The target is a bacterial protein containing an AsnC/Lrp transcription regulator ligand-binding domain, and the sequence here may cover only that domain. The site of interest spans helices, loops and a short stretch of strand.

Target sequence: MPISAYVFIECTAGTARDVAKEASQIKGVKRANSTTGPYDVIVLVEAPDINILGDFIVTKIQGLSGVLRTQTNVIVD

Starting antibody Fv: VH: QVQLVQSGAEVKKPGASVKVSCKAFGYTFTKYYMHWVRQAPGQGLEWVGWIFPGDGDTRYAQKFQGRVTMTRDTSISTAYMELSRLRSDDTAVYYCARPGPNQKLQNFAYWGQGTMVTVSS VL: DIQMTQSPSSVSASVGDRVTIACQASQSVKGFVNWYQQRPGKAPQLLIYKASTLQSGVPSRFSGSGSGTDFTLTINSLQPEDFATYYCQQYKKLPYTFGGGTKLEIK

Here is the predicted structure of the unmutated complex.
Amino acid sequence: MPISAYVFIECTAGTARDVAKEASQIKGVKRANSTTGPYDVIVLVEAPDINILGDFIVTKIQGLSGVLRTQTNVIVD
Amino acid sequence: QVQLVQSGAEVKKPGASVKVSCKAFGYTFTKYYMHWVRQAPGQGLEWVGWIFPGDGDTRYAQKFQGRVTMTRDTSISTAYMELSRLRSDDTAVYYCARPGPNQKLQNFAYWGQGTMVTVSS
Amino acid sequence: DIQMTQSPSSVSASVGDRVTIACQASQSVKGFVNWYQQRPGKAPQLLIYKASTLQSGVPSRFSGSGSGTDFTLTINSLQPEDFATYYCQQYKKLPYTFGGGTKLEIK
């Protein structure tokens, strides 16, 4: 059963739009938008399981230039 | 200890293909990007593309799109780069390279020893 | 593509000298620049990442600075093992691109 999550991203100043654009090209990313508030980019991801989510999708997001920190919140409903 | 060991030198004729291998040691192969970078004799470095070994996803520099294919075999922790329709200006040393632990810095901290590919008539 | 232009293409210096190598990007790459050293016949080795942070094990005589489009690598008190070719690399946008290199030779 697939799982969905929001990945909240803090970015280096001036990089949020590039991070959102690059994140949207990652396999498993459904939406990626730059946002106002405490996080700079919010990403909706879907993965077949928690290991794929963490080991592949989140790892790729963390590999984008400009990403400082990520917080992954699995959707439970 | 991270180590990348590449296949040996190749001599090819124009129009042929070459497949270079890069065997990874000392880390979880599926969790790090593998990049390919080439260097023509006496010239600088040129990024060819990357593969993510966990799912096989790839990205290629536009100039190689349609001629390069990057693959991997996770059972033997080996990445491959195949370049087709070779021309003389593809003569270069081809390196595999892996980012350091913090992959968001996109720093190539670990390099293979390089594979010389010579394309000549 | 973002062009990275290095200068000079070569420099002659003596042991103990201070050497500065410049790298200019065709558009802002913010601080997303790495520097590599390549000795003849060897793979490149990472020296500096994020424009100014030394890679583990790199001597403190190496330093990097810059932001936006203009970056420098400085070697203080040049040692015999420092005679090599140096490359900058941007990682702001794909494709990642390298400068043309600066060859550092013994005077």
């Amino acid at each position: 059963m697939p799982i969905s999550a929001y990945v909240f991203i803090e970015c280096t100043a001036g990089t949020a739009r590039d991070v959102a654009k690059e994140a949207s090209q990652i396999k498993g990313v459904k939406r990626a938008n730059s946002t106002t508030g405490p996080y700079d980019v919010i990403v909706l991801v879907e993965a077949p399981d928690i290991n794929i989510l963490g080991d592949f999708i989140v790892t790729k997001i963390q590999g984008l230039s400009g990403v400082l920190r990520t917080q992954t919140n699995v959707i439970v409903d | 200890q991270v180590q990348l060991v590449q296949s040996g030198a190749e001599v090819k004729k124009p129009g042929a293909s070459v497949k270079v291998s890069c065997k990874a040691f000392g880390y979880t192969f599926t969790k790090y990007y593998m990049h390919w970078v080439r260097q023509a004799p006496g010239q600088g470095l040129e990024w060819v593309g990357w593969i993510f070994p966990g799912d096989g996803d790839t990205r290629y520099a536009q100039k190689f799109q349609g001629r390069v294919t990057m693959t991997r075999d996770t059972s033997i922790s080996t990445a491959y780069m195949e370049l087709s329709r070779l021309r003389s200006d593809d003569t270069a040393v081809y390196y595999c390279a892996r980012p350091g632990p913090n992959q968001k810095l996109q720093n190539f901290a670990y390099w293979g020893q390089g594979t010389m590919v010579t394309v000549s008539s | 593509d973002i062009q990275m232009t290095q200068s000079p293409s070569s420099v002659s210096a003596s042991v103990g000298d201070r050497v500065t190598i410049a790298c200019q990007a065709s558009q802002s790459v913010k601080g997303f620049v790495n520097w590599y050293q390549q000795r003849p016949g060897k793979a490149p080795q990472l020296l500096i990442y994020k424009a100014s942070t030394l890679q583990s094990g790199v001597p403190s005589r190496f330093s990097g600075s810059g932001s936006g489009t203009d970056f420098t690598l400085t070697i203080n008190s040049l040692q015999p093992e420092d005679f090599a070719t140096y490359y900058c690399q941007q990682y702001k946008k794909l494709p990642y691109t390298f400068g043309g290199g600066t060859k550092l030779e013994i005077k």

Residues are numbered sequentially along each chain, not by an antibody convention. All structures and binding changes are computed predictions, not measurements. Each trial mutates the template, meaning the best design so far.

## Trial 1

Would heavy-chain tyrosine 33 to arginine and phenylalanine 52 to proline disrupt binding to the target? Yes, predicted binding suffers. Two aromatic rings are removed, from CDR-H1 and CDR-H2, but neither the starting design nor this variant docks reliably, so contacts cannot explain the drop.

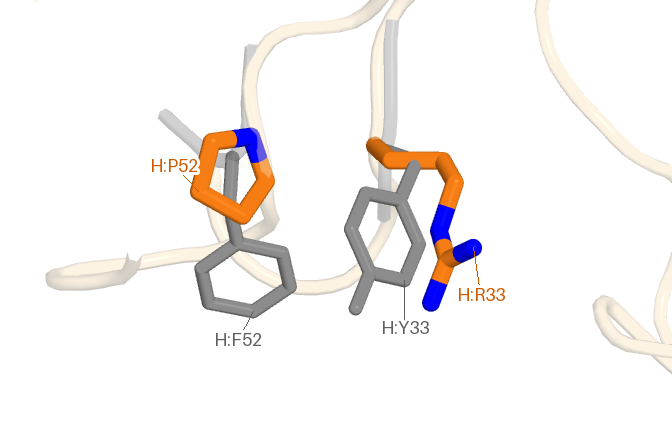
Heavy-chain tyrosine 33 to arginine and phenylalanine 52 to proline, with the old binder overlaid on the new pose: old side chains are gray, new ones orange, and no target residue (otherwise blue) is near enough to draw. The close-ups each come from a single predicted structure, whose polar contacts are dashed; some don't hold up in repeat predictions, and the text doesn't count them.

## Trial 2

Where does the heavy-chain lysine 104 to isoleucine variant land relative to the template? Below it, by prediction. A flexible, charged CDR-H3 side chain becomes branched and hydrophobic, with no dependable pose to show why that hurts. The starting design remains the template.

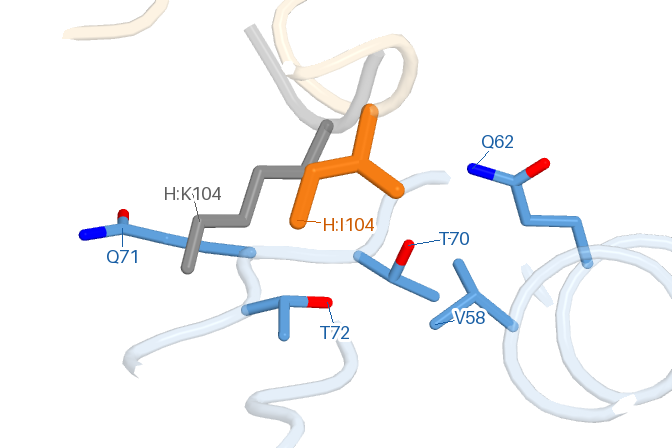
Heavy-chain lysine 104 to isoleucine near target Gln62 and Thr70, with the old binder overlaid on the new pose.

## Trial 3

Tighter or looser binding after light-chain lysine 30 to tyrosine? Tighter, as modelled, and a credible pose appears. In CDR-L1, Tyr30 hydrogen-bonds to the backbone of target Gly14 and rests against Gly14 and Thr15. Glycine leaves this target loop's backbone accessible, which may suit a flat ring with a hydroxyl. This variant becomes the template.

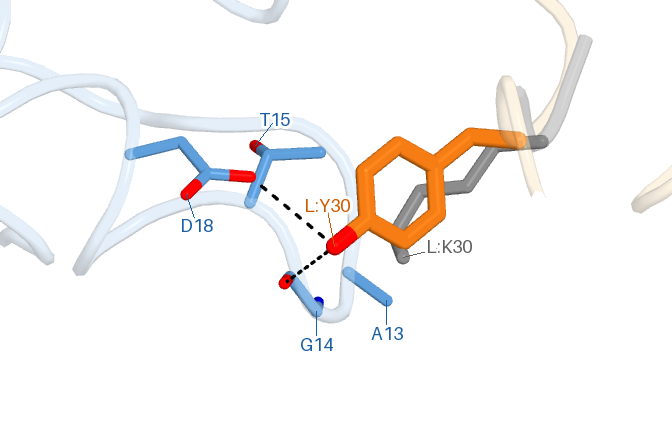
Light-chain lysine 30 to tyrosine beside target Gly14 and Thr15.

## Trial 4

Would light-chain phenylalanine 32 to alanine and lysine 92 to leucine likely compromise the antibody's hold? Yes, the predicted hold is far weaker, and the pose becomes uncertain. In the template, Phe32 of CDR-L1 lies against target Ser65 and Gly66, while Lys92 of CDR-L3 only grazes target Asp18 and Ser65. Losing the ring's packing is a plausible cause, though the mutations are not separated.

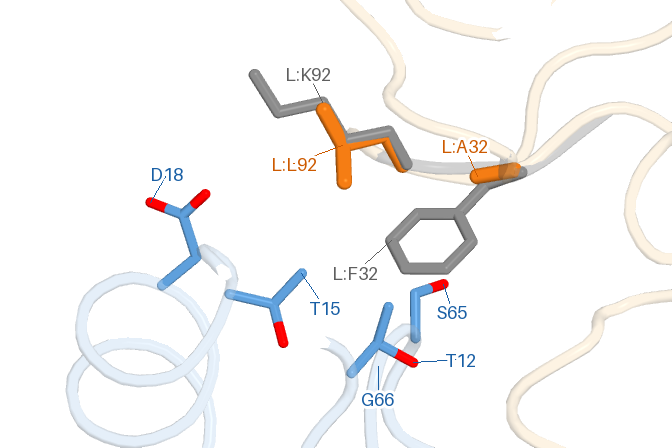
Light-chain phenylalanine 32 to alanine and lysine 92 to leucine, overlaid on the earlier pose near target Asp18, Ser65 and Gly66.

## Trial 5

Quick check on heavy-chain phenylalanine 52 to tyrosine: gain, loss, or wash? A large predicted loss. Phe52 sits against Phe56, Thr59 and Lys60 on a target helix, whereas the variant has no reliable placement. Tyrosine adds only a hydroxyl, suggesting that this spot lacks either room or a hydrogen-bond partner for it.

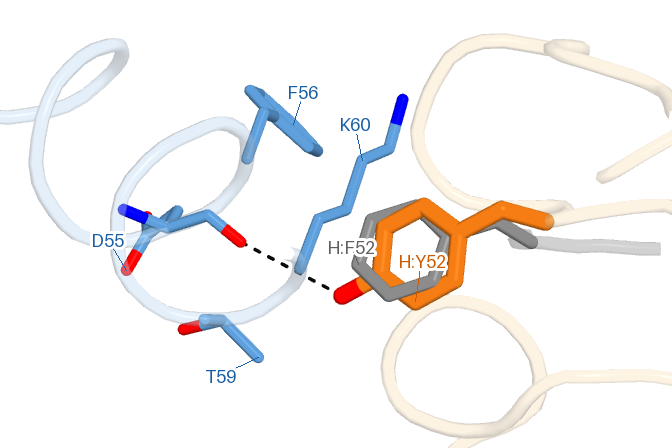
Heavy-chain phenylalanine 52 to tyrosine beside target Phe56, Thr59 and Lys60.

## Trial 6

Would heavy-chain tyrosine 33 to aspartate, lysine 104 to phenylalanine and glutamine 106 to asparagine disrupt binding? Yes, modelled binding is badly disrupted, leaving no trustworthy pose. In the template, Tyr33 leans on target Lys60. Lys104 contacts target Gln62 and Leu68 and hydrogen-bonds with both backbones, while Gln106 bonds to the backbone of target Gly63. Phenylalanine's side chain cannot donate such a bond and asparagine may fall short, but no single mutation can be blamed.

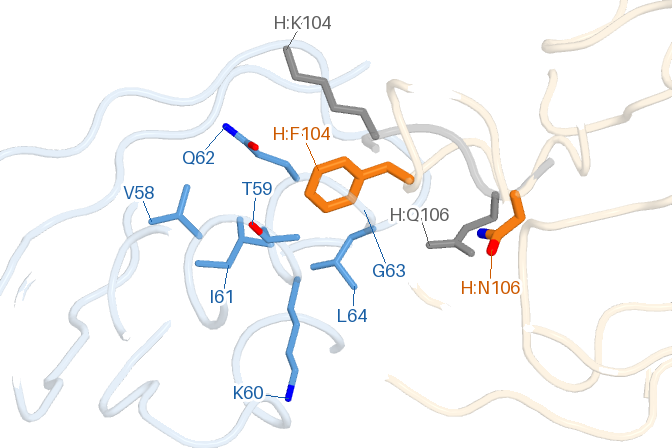
Heavy-chain lysine 104 to phenylalanine and glutamine 106 to asparagine, overlaid on the earlier pose near target Gln62 and Gly63.

## Trial 7

Where does a variant with heavy-chain glutamine 103 to asparagine, heavy-chain lysine 104 to arginine and light-chain tyrosine 30 to arginine land? Far below the template in predicted binding, with its docking unresolved. Gln103 only brushes target Thr59, Gln62 and Gly63, whereas Lys104 and Tyr30 both bond to target backbone. Disturbing those bonds may be the cost, even though position 104 stays positive.

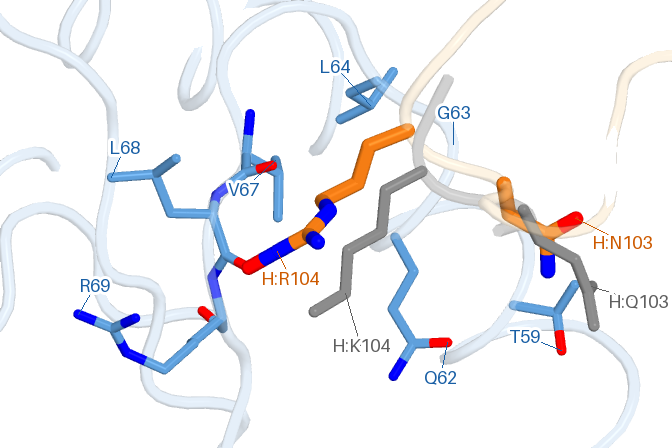
Heavy-chain glutamine 103 to asparagine and lysine 104 to arginine near target Gln62, Gly63 and Leu68.

## Trial 8

Tighter or looser after heavy-chain tyrosine 33 to asparagine and glycine 54 to alanine? Looser in the prediction, and the pose changes. Position 33 trades packing against target Lys60 for a hydrogen bond to target Arg69, while position 54 in CDR-H2 loses its faint contact with target Phe56. The new bond apparently does not make up for the old arrangement. The trial 3 design remains the template.

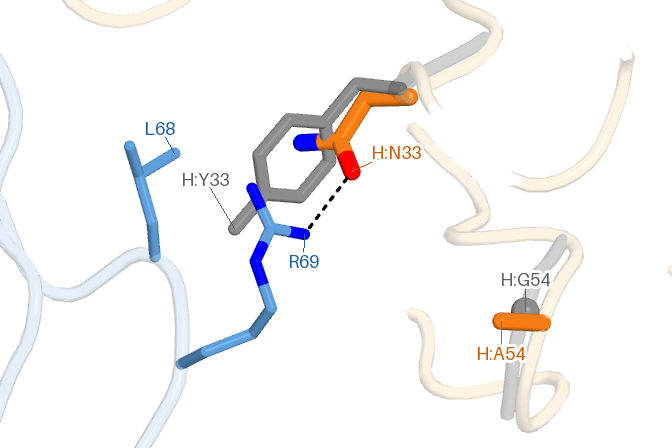
Heavy-chain tyrosine 33 to asparagine and glycine 54 to alanine near target Leu68 and Arg69, with the old binder overlaid on the new pose.

## Trial 9

Would heavy-chain tyrosine 33 to phenylalanine, heavy-chain glutamine 103 to proline and light-chain tyrosine 96 to tryptophan compromise the hold? Unlikely; it is predicted to tighten, and all three enter the template.

Phe33 keeps the contact with target Lys60. Pro103 settles against target Gln62 and makes a backbone-to-backbone hydrogen bond with target Gly63, perhaps helped by proline stiffening CDR-H3. In CDR-L3, Trp96 skims target Ser65, where tyrosine has no consistent contact. Elsewhere, the backbone of heavy-chain Asp55 gains a bond to target Lys27, while light-chain Phe32 and Tyr91 lose packing against target Thr15 and Ser65, respectively. This trial alone cannot divide the credit.

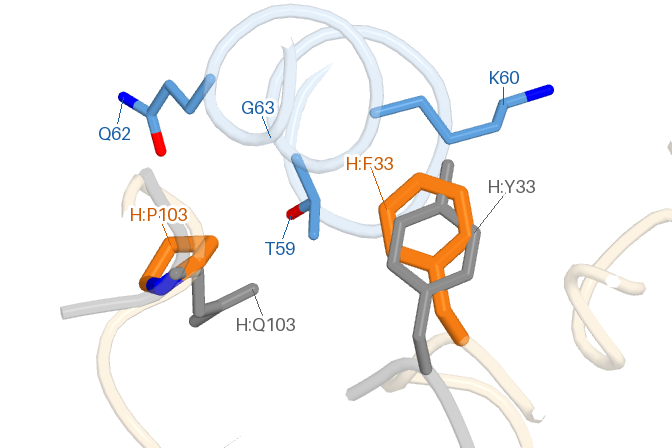
Heavy-chain tyrosine 33 to phenylalanine and glutamine 103 to proline beside target Lys60, Gln62 and Gly63.

## Trial 10

Heavy-chain lysine 31 to asparagine: gain, loss, or wash? A steep computed loss, with no dependable pose. Lys31 in CDR-H1 forms a salt bridge with target Asp55. Asparagine is shorter and neutral, so the missing charge pair is the likely reason.

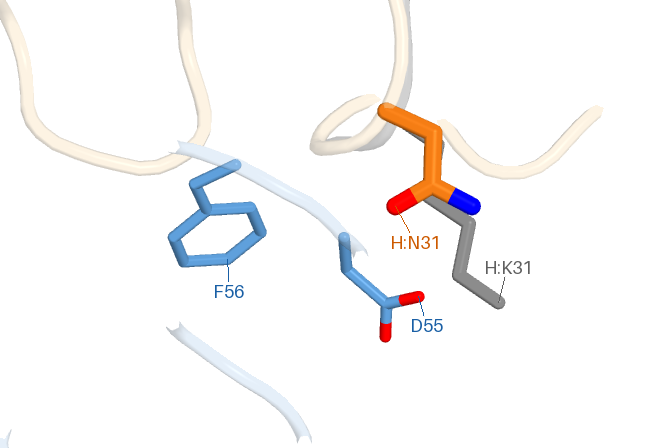
Heavy-chain lysine 31 to asparagine, overlaid on the earlier pose near target Asp55 and Phe56.

## Trial 11

Would light-chain tryptophan 96 to tyrosine disrupt binding? No, this reversal enhances predicted binding and is carried forward. The marginal contact with target Ser65 disappears, as does the packing of heavy-chain Gln106 against target Gly63, so contacts do not explain the gain. The result does imply that trial 9 owes its improvement to the heavy-chain pair.

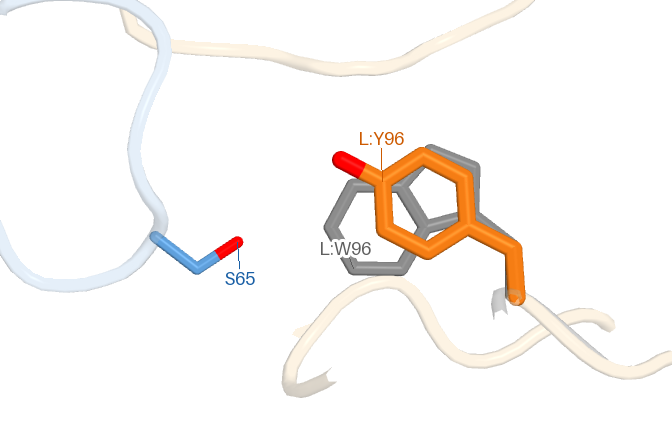
Light-chain tryptophan 96 to tyrosine near target Ser65.

## Trial 12

Where do heavy-chain aspartate 55 to glutamate, heavy-chain lysine 104 to phenylalanine and light-chain tyrosine 30 to leucine leave the design? Far below the template, by prediction, and without a settled pose. Heavy-chain Asp55, in CDR-H2, contacts target Lys27 and Phe56 and forms a salt bridge with target Lys60, which the longer glutamate might misalign. The other mutations remove side chains that bond to the backbones of target Leu68 and Gly14. The individual costs are unknown.

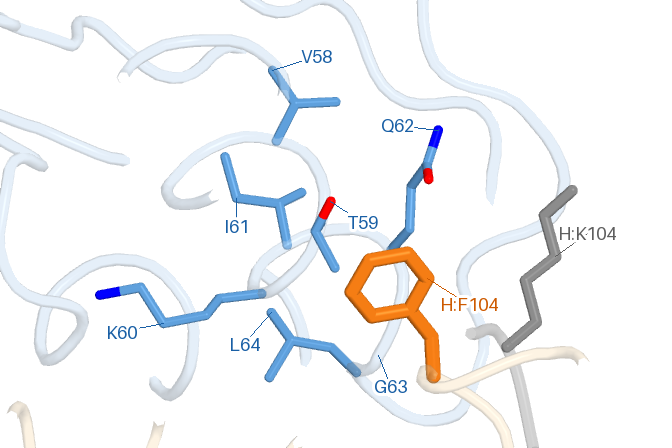
Heavy-chain lysine 104 to phenylalanine, overlaid on the earlier pose near target Gln62 and Gly63.

## Trial 13

Tighter or looser after heavy-chain aspartate 57 to glutamate, heavy-chain glutamine 106 to tyrosine and light-chain lysine 92 to glycine? Much looser, as computed, with uncertain docking. In the template, Asp57 of CDR-H2 bonds to the backbone of target Lys27 and pairs with target Lys60. Gln106 bonds to target Gly63, and Lys92 now forms a salt bridge with target Asp18. Altered reach, added bulk or lost charge could each contribute.

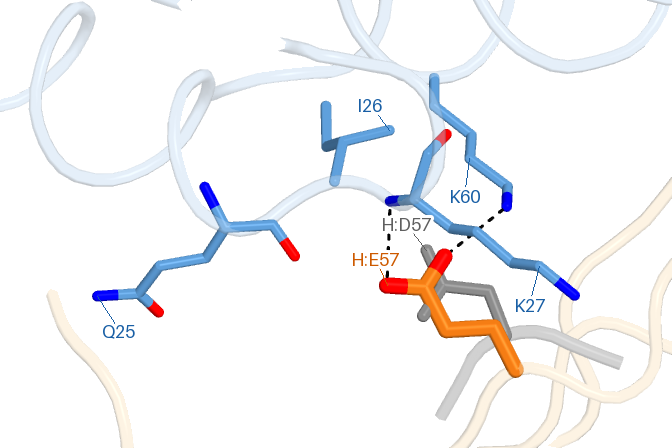
Heavy-chain aspartate 57 to glutamate beside target Lys27 and Lys60.

## Trial 14

Would light-chain phenylalanine 32 to serine likely compromise the hold? Yes, the predicted hold weakens sharply, and no convincing pose remains. Serine is probably too small to replace the ring lying across target Ser65 and Gly66. This fits the alanine result in trial 4, and here the position is tested alone. The trial 11 design stays the template.

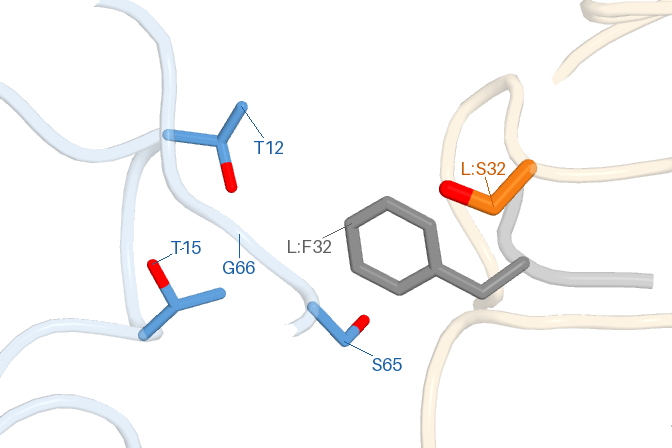
Light-chain phenylalanine 32 to serine near target Ser65 and Gly66.

## Trial 15

Quick check on light-chain tyrosine 30 to leucine and leucine 94 to threonine: gain, loss, or wash? A predicted gain, and both are kept. In CDR-L3, Leu94 hardly reaches target Glu22, whereas Thr94 nestles against it and hydrogen-bonds through both side chain and backbone. Neighbouring light-chain Lys93 gains a salt bridge with target Asp18.

Leu30 gives up the bond to target Gly14 and only grazes target Ala13 and Thr15, while heavy-chain Pro103 loses its packing and bond at target Gln62 and Gly63. The new polar contacts plausibly outweigh these losses, but neither mutation is tested alone.

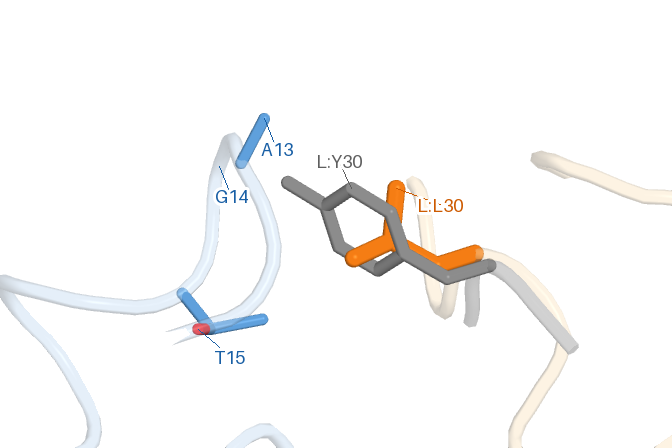
Light-chain tyrosine 30 to leucine beside target Ala13, Gly14 and Thr15.

## What the target asks of a binder

The trial 15 design is the best overall, with a confidently modelled interface and far better predicted binding than the start. It differs from the start by heavy-chain Phe33 and Pro103 and light-chain Leu30 and Thr94.

Final sequence: VH: QVQLVQSGAEVKKPGASVKVSCKAFGYTFTKYFMHWVRQAPGQGLEWVGWIFPGDGDTRYAQKFQGRVTMTRDTSISTAYMELSRLRSDDTAVYYCARPGPNPKLQNFAYWGQGTMVTVSS VL: DIQMTQSPSSVSASVGDRVTIACQASQSVLGFVNWYQQRPGKAPQLLIYKASTLQSGVPSRFSGSGSGTDFTLTINSLQPEDFATYYCQQYKKTPYTFGGGTKLEIK

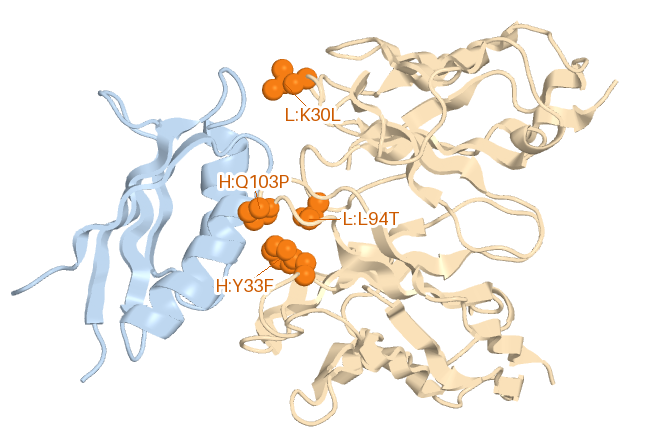
The whole final complex, with the target pale blue, the antibody pale orange and side chains that differ from the start as orange spheres.

The predictions favor aromatic packing at two patches: heavy-chain Phe33 and Phe52 on the target helix bearing Phe56 and Lys60, and light-chain Phe32 across target Ser65 and Gly66.

Around these, they favor matched charges. Heavy-chain Lys31 meets target Asp55, heavy-chain Asp55 and Asp57 meet target Lys60, heavy-chain Arg59 meets target Glu22, and light-chain Lys92 and Lys93 meet target Asp18. Hydrogen-bond donors complete the interface, with heavy-chain Lys104 and Gln106 reaching the backbones of target Leu68 and Gly63, and light-chain Thr94 engaging target Glu22.

The clearest things to avoid, each predicted from a single mutation, are tyrosine at heavy-chain 52, asparagine at heavy-chain 31, isoleucine at heavy-chain 104 and serine at light-chain 32. Lengthening the CDR-H2 aspartates, replacing heavy-chain Gln106 or light-chain Lys92, and removing the ring at heavy-chain 33 also look unfavorable, though that evidence comes only from combined mutations.